The target is the Stage 0 sporulation protein A homolog from [Bacteroides] pectinophilus.

Target sequence: MDNNINIAICDDDENIMKRIVPVIESVYKEKYAEKGVGISFFYYRDGDKLVDNYIRDNIDVVFMDIELDNNVSGFEVAKRLGTIITDPGIVYMTNYDQYVYESFVCRPLGFIRKKSIEKDIWFAISSVQEYIMKKRRVVVFSDNSKKLAIQIDRVRIIEVYNHEMRLETDDNVISIRDQLSHHIKELQDCGFVTIYRGMMINLRYVADIRPYKVKLVNGRSIDISKDRYKSVQNEWMYYKMM

Starting minibinder: MTPSDRAEERARELFAELRRRVPSRLLTQALGIAVDENDLSIKGFVSVTGKPMRPVRSADEAVAVLRELL

Here is the predicted structure of the unmutated complex.
Amino acid sequence: MDNNINIAICDDDENIMKRIVPVIESVYKEKYAEKGVGISFFYYRDGDKLVDNYIRDNIDVVFMDIELDNNVSGFEVAKRLGTIITDPGIVYMTNYDQYVYESFVCRPLGFIRKKSIEKDIWFAISSVQEYIMKKRRVVVFSDNSKKLAIQIDRVRIIEVYNHEMRLETDDNVISIRDQLSHHIKELQDCGFVTIYRGMMINLRYVADIRPYKVKLVNGRSIDISKDRYKSVQNEWMYYKMM
Amino acid sequence: MTPSDRAEERARELFAELRRRVPSRLLTQALGIAVDENDLSIKGFVSVTGKPMRPVRSADEAVAVLRELL
């Protein structure tokens, strides 16, 4: 089943599973029944076990208690996850309202009060589903007589060079014989923006935009054409508000 | 359905299978799963930093190559 979602629940109280699992399943069944979504749940009593097993268990999203045993903060655990995967999907859970504005700094998928799981979960699940679809988005390119499927969320830059499209990831460049013009709308829907003719960048990897330059999270700077600067800046601001 | 449409659907299905069988981190190794428009055969490859490109003819081969990274 290619629509299966692996959800981690990280909480020092195992009883959370009895409370939250049926609610998540019920909301998914109600909102996304026609999509055939399957869900596998993974329980971790502490952040160390979550971090150590995140890759092995192929976790898609974490429901994270903010106050874990031994005075460990769920925010600190999320930071550690950020060192092993870009943009981990986190929904925070708490008994206390005072953590809400701290969570905005971390840009979570949602925030659930443990006293009202049924009330808060409905919108959190919508954000979870959108995040999963975005992370799993595949773009298919033509490379001569072949169709090449790429997980596009990991592509930072797409550039036309010597009549080929170059798809740059964190550690590789893929060159294919396709035309960027055929994919512009699809790539824009995936969070890409045109910097100048023949180059698009993924806004996910933008750290800052200053007059006529984009700075990427890896420290690289790219010039923006003068006539596109304002629209690129606006697209990035809109992207951040989502 | 055109041959191009069938090849695209097949490529998406193969990628979905890989997503179920390997950690998402390994898929970010810029995996290229390709399907030929004419016979729907898999003519893909796995591109891994610092290693020669490895051609793959099946999902099983792609999984095996990706798991060598673990």

All structures and binding outcomes here are computed predictions, and none has been measured.

What does A11G+F45Y do to the starting binder, our first baseline? The variant ranks worse. In the baseline, A11 on the binder's first helix grazes target K147 and A149, while F45 on its second strand grazes target L148. The variant cannot be placed reliably, so its contacts offer no explanation. Glycine may loosen the helix, or the tyrosine hydroxyl may fit poorly.

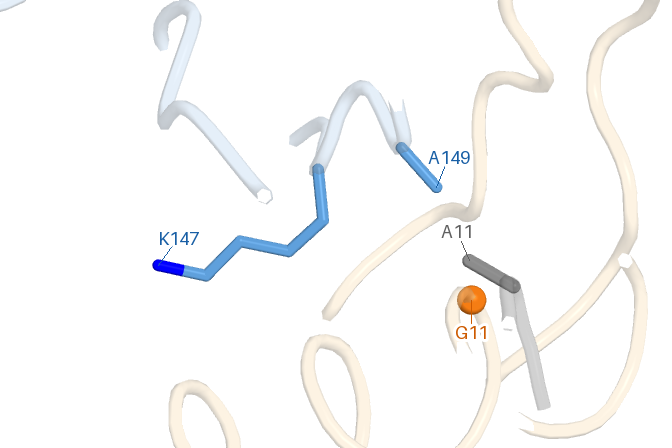
A11G near target K147 and A149, with the old side chain gray, the new one orange and target residues blue. In every panel, a dashed line is a polar contact in that particular model; a bond that most other predictions lack is treated as absent in the text.

How does the binder fare with two new glutamates, A16E+A30E? The pair is predicted to diminish binding. Binder position 16 loses its contact with target D2. Position 30 on the second helix, previously without a steady partner, now hydrogen bonds to target T169 and N172 and the backbone of D170 and D171. It also brings a negative charge close to D171, and that repulsion may outweigh the new bonds.

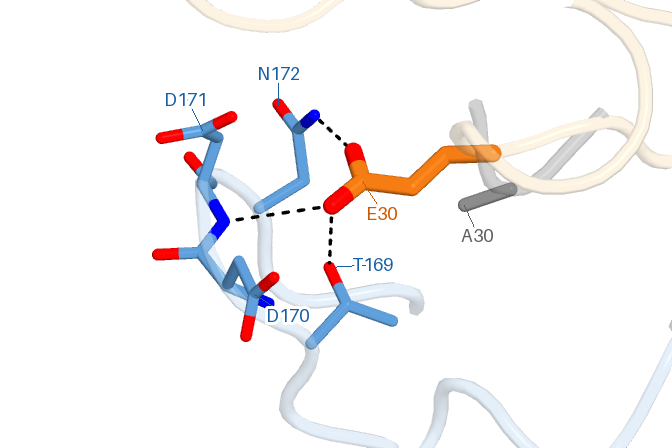
A30E with target T169, D170, D171 and N172, the old binder overlaid on the new pose.

What about L31V+V35W, both on the binder's first strand? This variant ranks far worse. In the baseline, L31 lightly touches target A149 and I150, and V35 pairs backbone to backbone with target K147. No dependable binding arrangement emerges after the swaps. The bulk of tryptophan could disturb the pairing, although its effect cannot be separated from that of L31V.

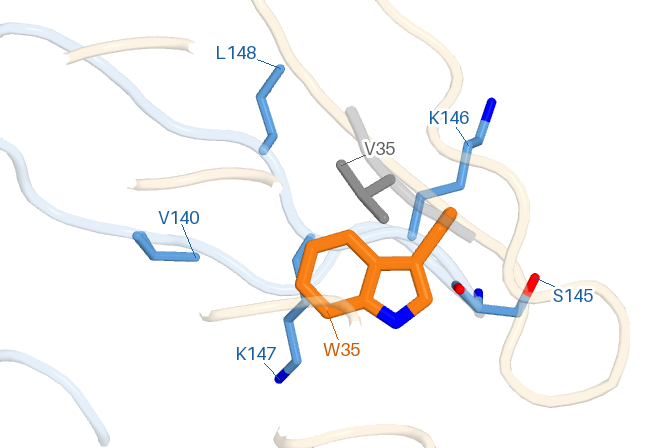
V35W with target V140 and S145 through L148, the variant overlaid on the earlier pose.

Where does F15A+S24D take us? It is expected to reduce affinity sharply. Binder F15 rests against target V138, A149, I150 and Q151, and the backbone of binder S24 hydrogen bonds to target N58. The variant's placement is uncertain. Removing a ring from a largely nonpolar patch is a plausible cost, but the new charge at position 24 may contribute.

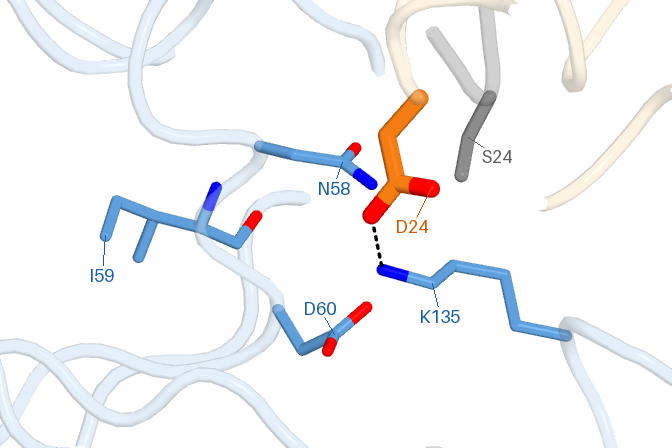
S24D near target N58, I59, D60 and K135.

What happens when charges change through R19Q+D36R? The variant ranks worse. Binder Q19 keeps the hydrogen bond to the backbone of target R136 and removes a close pairing of positive charges, but no longer packs there. Binder D36 only grazes target S145 and K146, whereas R36 lies against K146, perhaps an uncomfortable neighbor for arginine. Contacts from binder A16 and R20 to target D2 and M1, respectively, also disappear.

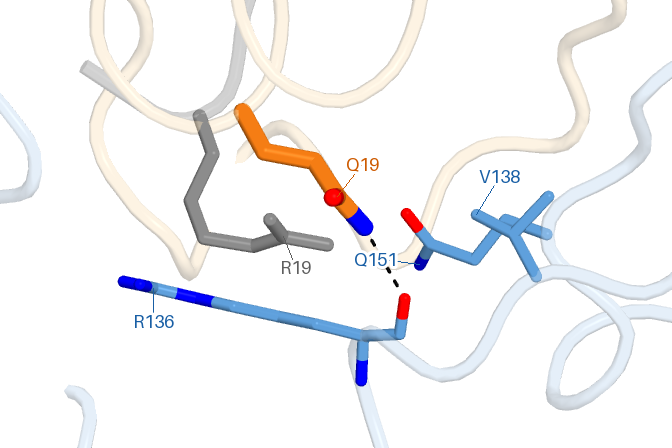
R19Q with target R136, V138 and Q151, the old binder overlaid on the new pose.

Does A11M+K43Q help or hurt? It is predicted to diminish binding. Methionine lengthens a small binder side chain beside target K147 and A149, and glutamine replaces a binder lysine lying against target K146. Crowding at position 11 is conceivable, but without a trustworthy model of this complex the cause stays open.

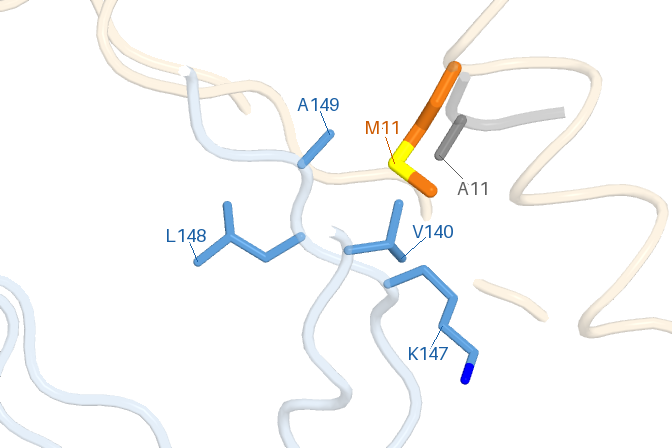
A11M near target V140, K147, L148 and A149.

What if one proline leaves and another arrives, in P23Q+L31P? The variant ranks worse. Binder loop position 23 goes from no steady contact to brushing target N4, N58, D60 and R136, while position 31 still only skims the area around target A149. These contacts explain little. Proline lacks a backbone NH and generally suits strands poorly, which may matter at position 31.

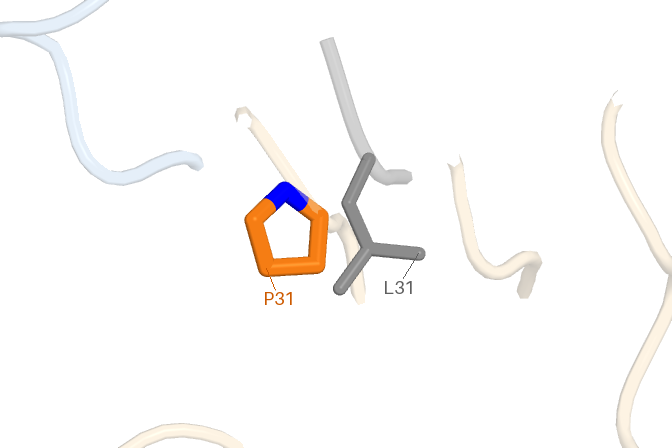
L31P, with no target residue near enough to be drawn.

What does K43S do alone? It is predicted to boost binding greatly, and this variant becomes the baseline. On the binder's second strand, a lysine lying against target K146 gives way to a serine that hydrogen bonds to it. Binder D36 now settles against K146 and bonds to target S145, and the backbone of binder G50 bonds to target D171. A small, neutral partner probably spares K146 both crowding and a competing positive charge.

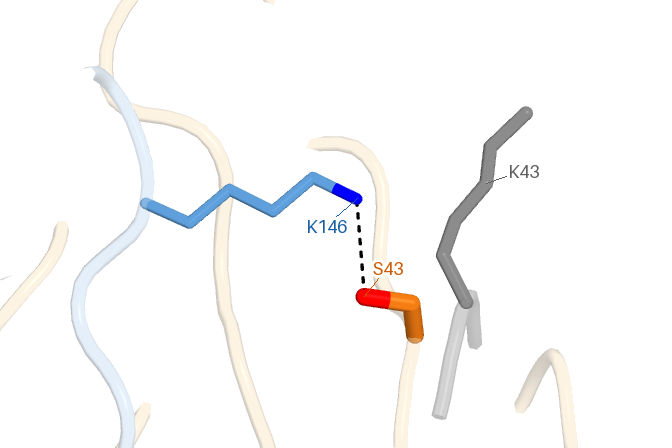
K43S beside target K146.

With S43 in place, how does L31F+F45I compare? It ranks worse. The ring at binder position 31 makes only the same glancing contacts as leucine. In this baseline, binder F45 nestles against target L148 and I174, but I45 holds neither. Binder A34 also loses target L148, and binder D36 loses its hold on target S145 and K146. Despite some gains elsewhere, this suggests that the F45 ring supports the surrounding interface.

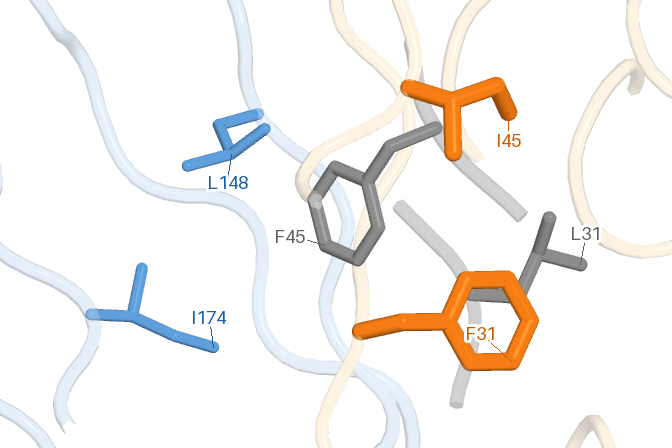
L31F+F45I with target L148 and I174.

What comes of reversing a charge with R25E? Predicted binding is about the same, and the baseline stays. R25 on the binder's second helix has no steady partner, whereas E25 rests on target I55 and I85. Binder S24 and L31 gain hydrogen bonds to target N58 and Q151, while binder M53 loses target N172. Added contacts evidently need not raise the ranking.

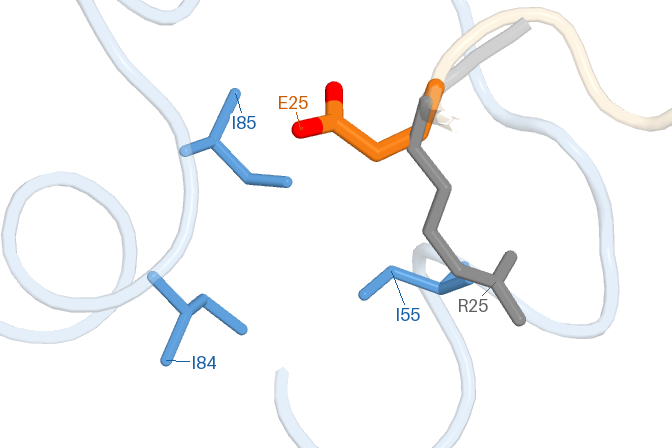
R25E with target I55, I84 and I85, the old binder overlaid on the new pose.

How does the first strand respond to V35D? The swap is expected to reduce affinity greatly. Binder V35 bonds to target K147 through its backbone, yet changing only the side chain leaves no reliable docked arrangement. Branched, nonpolar valine favors a strand, while aspartate does so poorly and is costly to bury. Together with the tryptophan variant, this suggests that both shape and chemistry matter here.

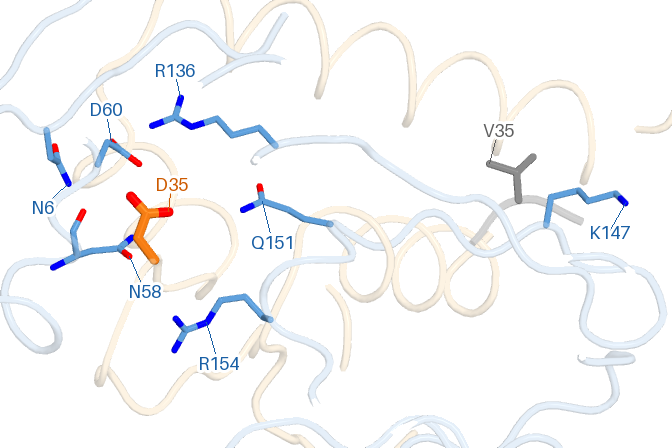
V35D overlaid on the earlier pose, with target residues including N58, R136, K147 and Q151.

And next door, what about A34E? It ranks worse. Glutamate keeps alanine's contacts with target K146 and L148 but approaches target D143, so repulsion between the acids is a likely cost. Farther away, binder R19 and T28 stop packing against target R136 and R154.

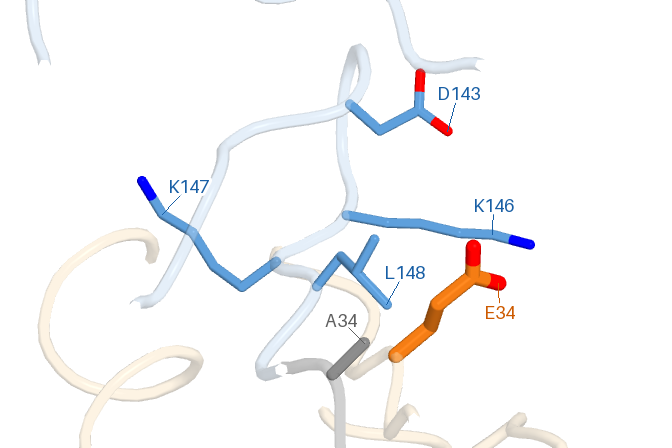
A34E among target D143, K146, K147 and L148.

What follows when R19Q returns in R19Q+G32R? The pair is expected to enhance affinity and joins the baseline. Like arginine, binder Q19 lies against target R136 and bonds to Q151, but it avoids the like charge and adds hydrogen bonds to target N58 and the R136 backbone. Binder G32 only skims target L148 through I150, whereas R32 reaches I174.

The binder also shifts, gaining a salt bridge from its R12 to target E186 and losing the backbone pairing of its I33 with target A149. Charge relief and added packing may both help, but neither swap is tested alone, and R19Q ranks worse in its earlier pairing with D36R.

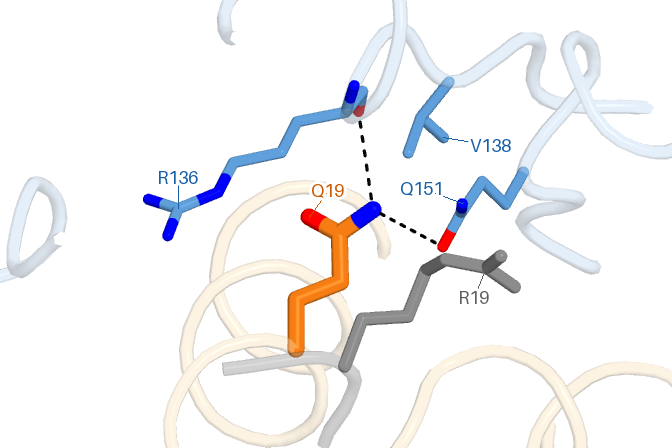
R19Q beside target R136, V138 and Q151, with the old binder superimposed on the new pose.

Does R20N+E37K move the ranking? It stays about level, so the baseline is kept. Binder position 20 trades a salt bridge with target D2 and a bond to M1 for hydrogen bonds to target R136 and the backbone of D2 and N4. Binder K37 preserves the backbone pairing with target S145 and adds contacts with N144 and K147. Meanwhile, binder Q19 and P23 lose contacts with target N58 and I55, so gains and losses may cancel.

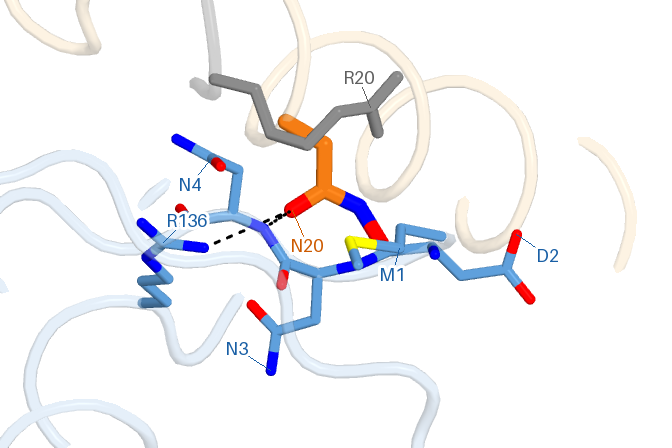
R20N with target M1, D2, N3, N4 and R136.

What does F15Y+R25E bring? It is predicted to boost binding, and both swaps are kept. Binder Y15 covers target V138, A149 and Q151 just as phenylalanine does. In the baseline, binder R25 now sits against the positive target R154, while E25 rests on target I85 instead. Binder T28 gains contact with target Q151, though it and Q29 lose bonds to target N172. Relief of a repulsion absent from the earlier baseline could explain why R25E makes no difference there, but tyrosine may equally contribute.

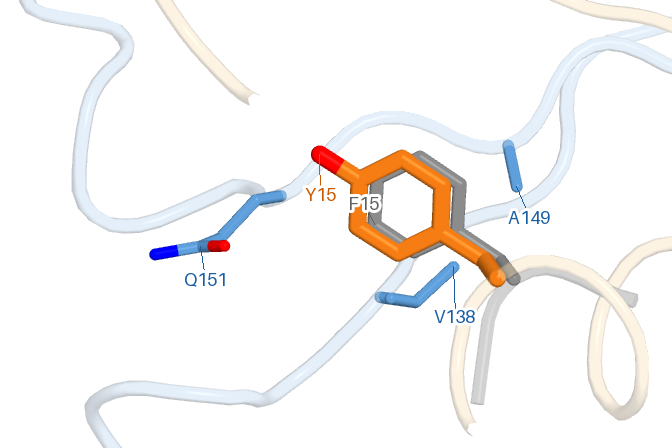
F15Y against target V138, A149 and Q151.

The best design overall carries F15Y+R19Q+R25E+G32R+K43S. It ranks far better than the start, and its interface is predicted with confidence.

Final sequence: MTPSDRAEERARELYAELQRRVPSELLTQALRIAVDENDLSISGFVSVTGKPMRPVRSADEAVAVLRELL

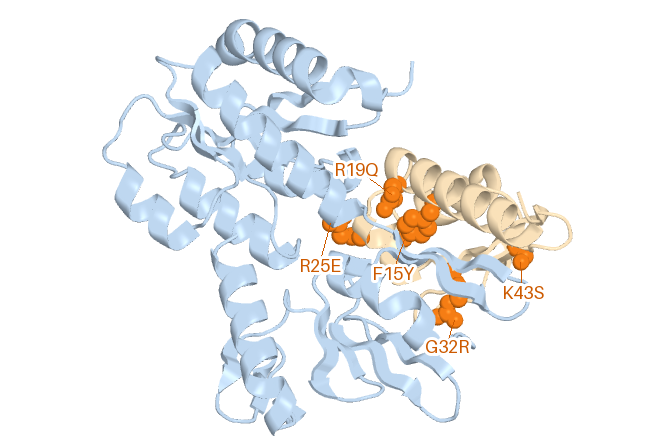
The final complex, with the target pale blue, the binder pale orange and side chains that differ from the start as orange spheres.

So what does this target want from a binder? The predictions favor backbone pairing of binder positions 35 and 37 with target K147 and S145, with valine at 35 and alanine at 34. The clearest single gain is a small, neutral hydrogen bond partner at binder position 43, which joins D36 in engaging target K146.

Along the binder's first helix, they favor R12 reaching target V138 and E186, an aromatic ring at 15 over target V138 and A149, and a neutral polar side chain at 19 beside target R136. Binder R32 against target L148 and I174, E25 against target I85 and a retained F45 complete the picture. R12 is never varied, and support for the others comes from paired swaps.

The predictions disfavor acids near target D143 or D171, and probably extra positive charge beside target K146. They also argue against aspartate at binder position 35 and, less certainly, tryptophan there, proline at 31, or glycine or methionine at 11.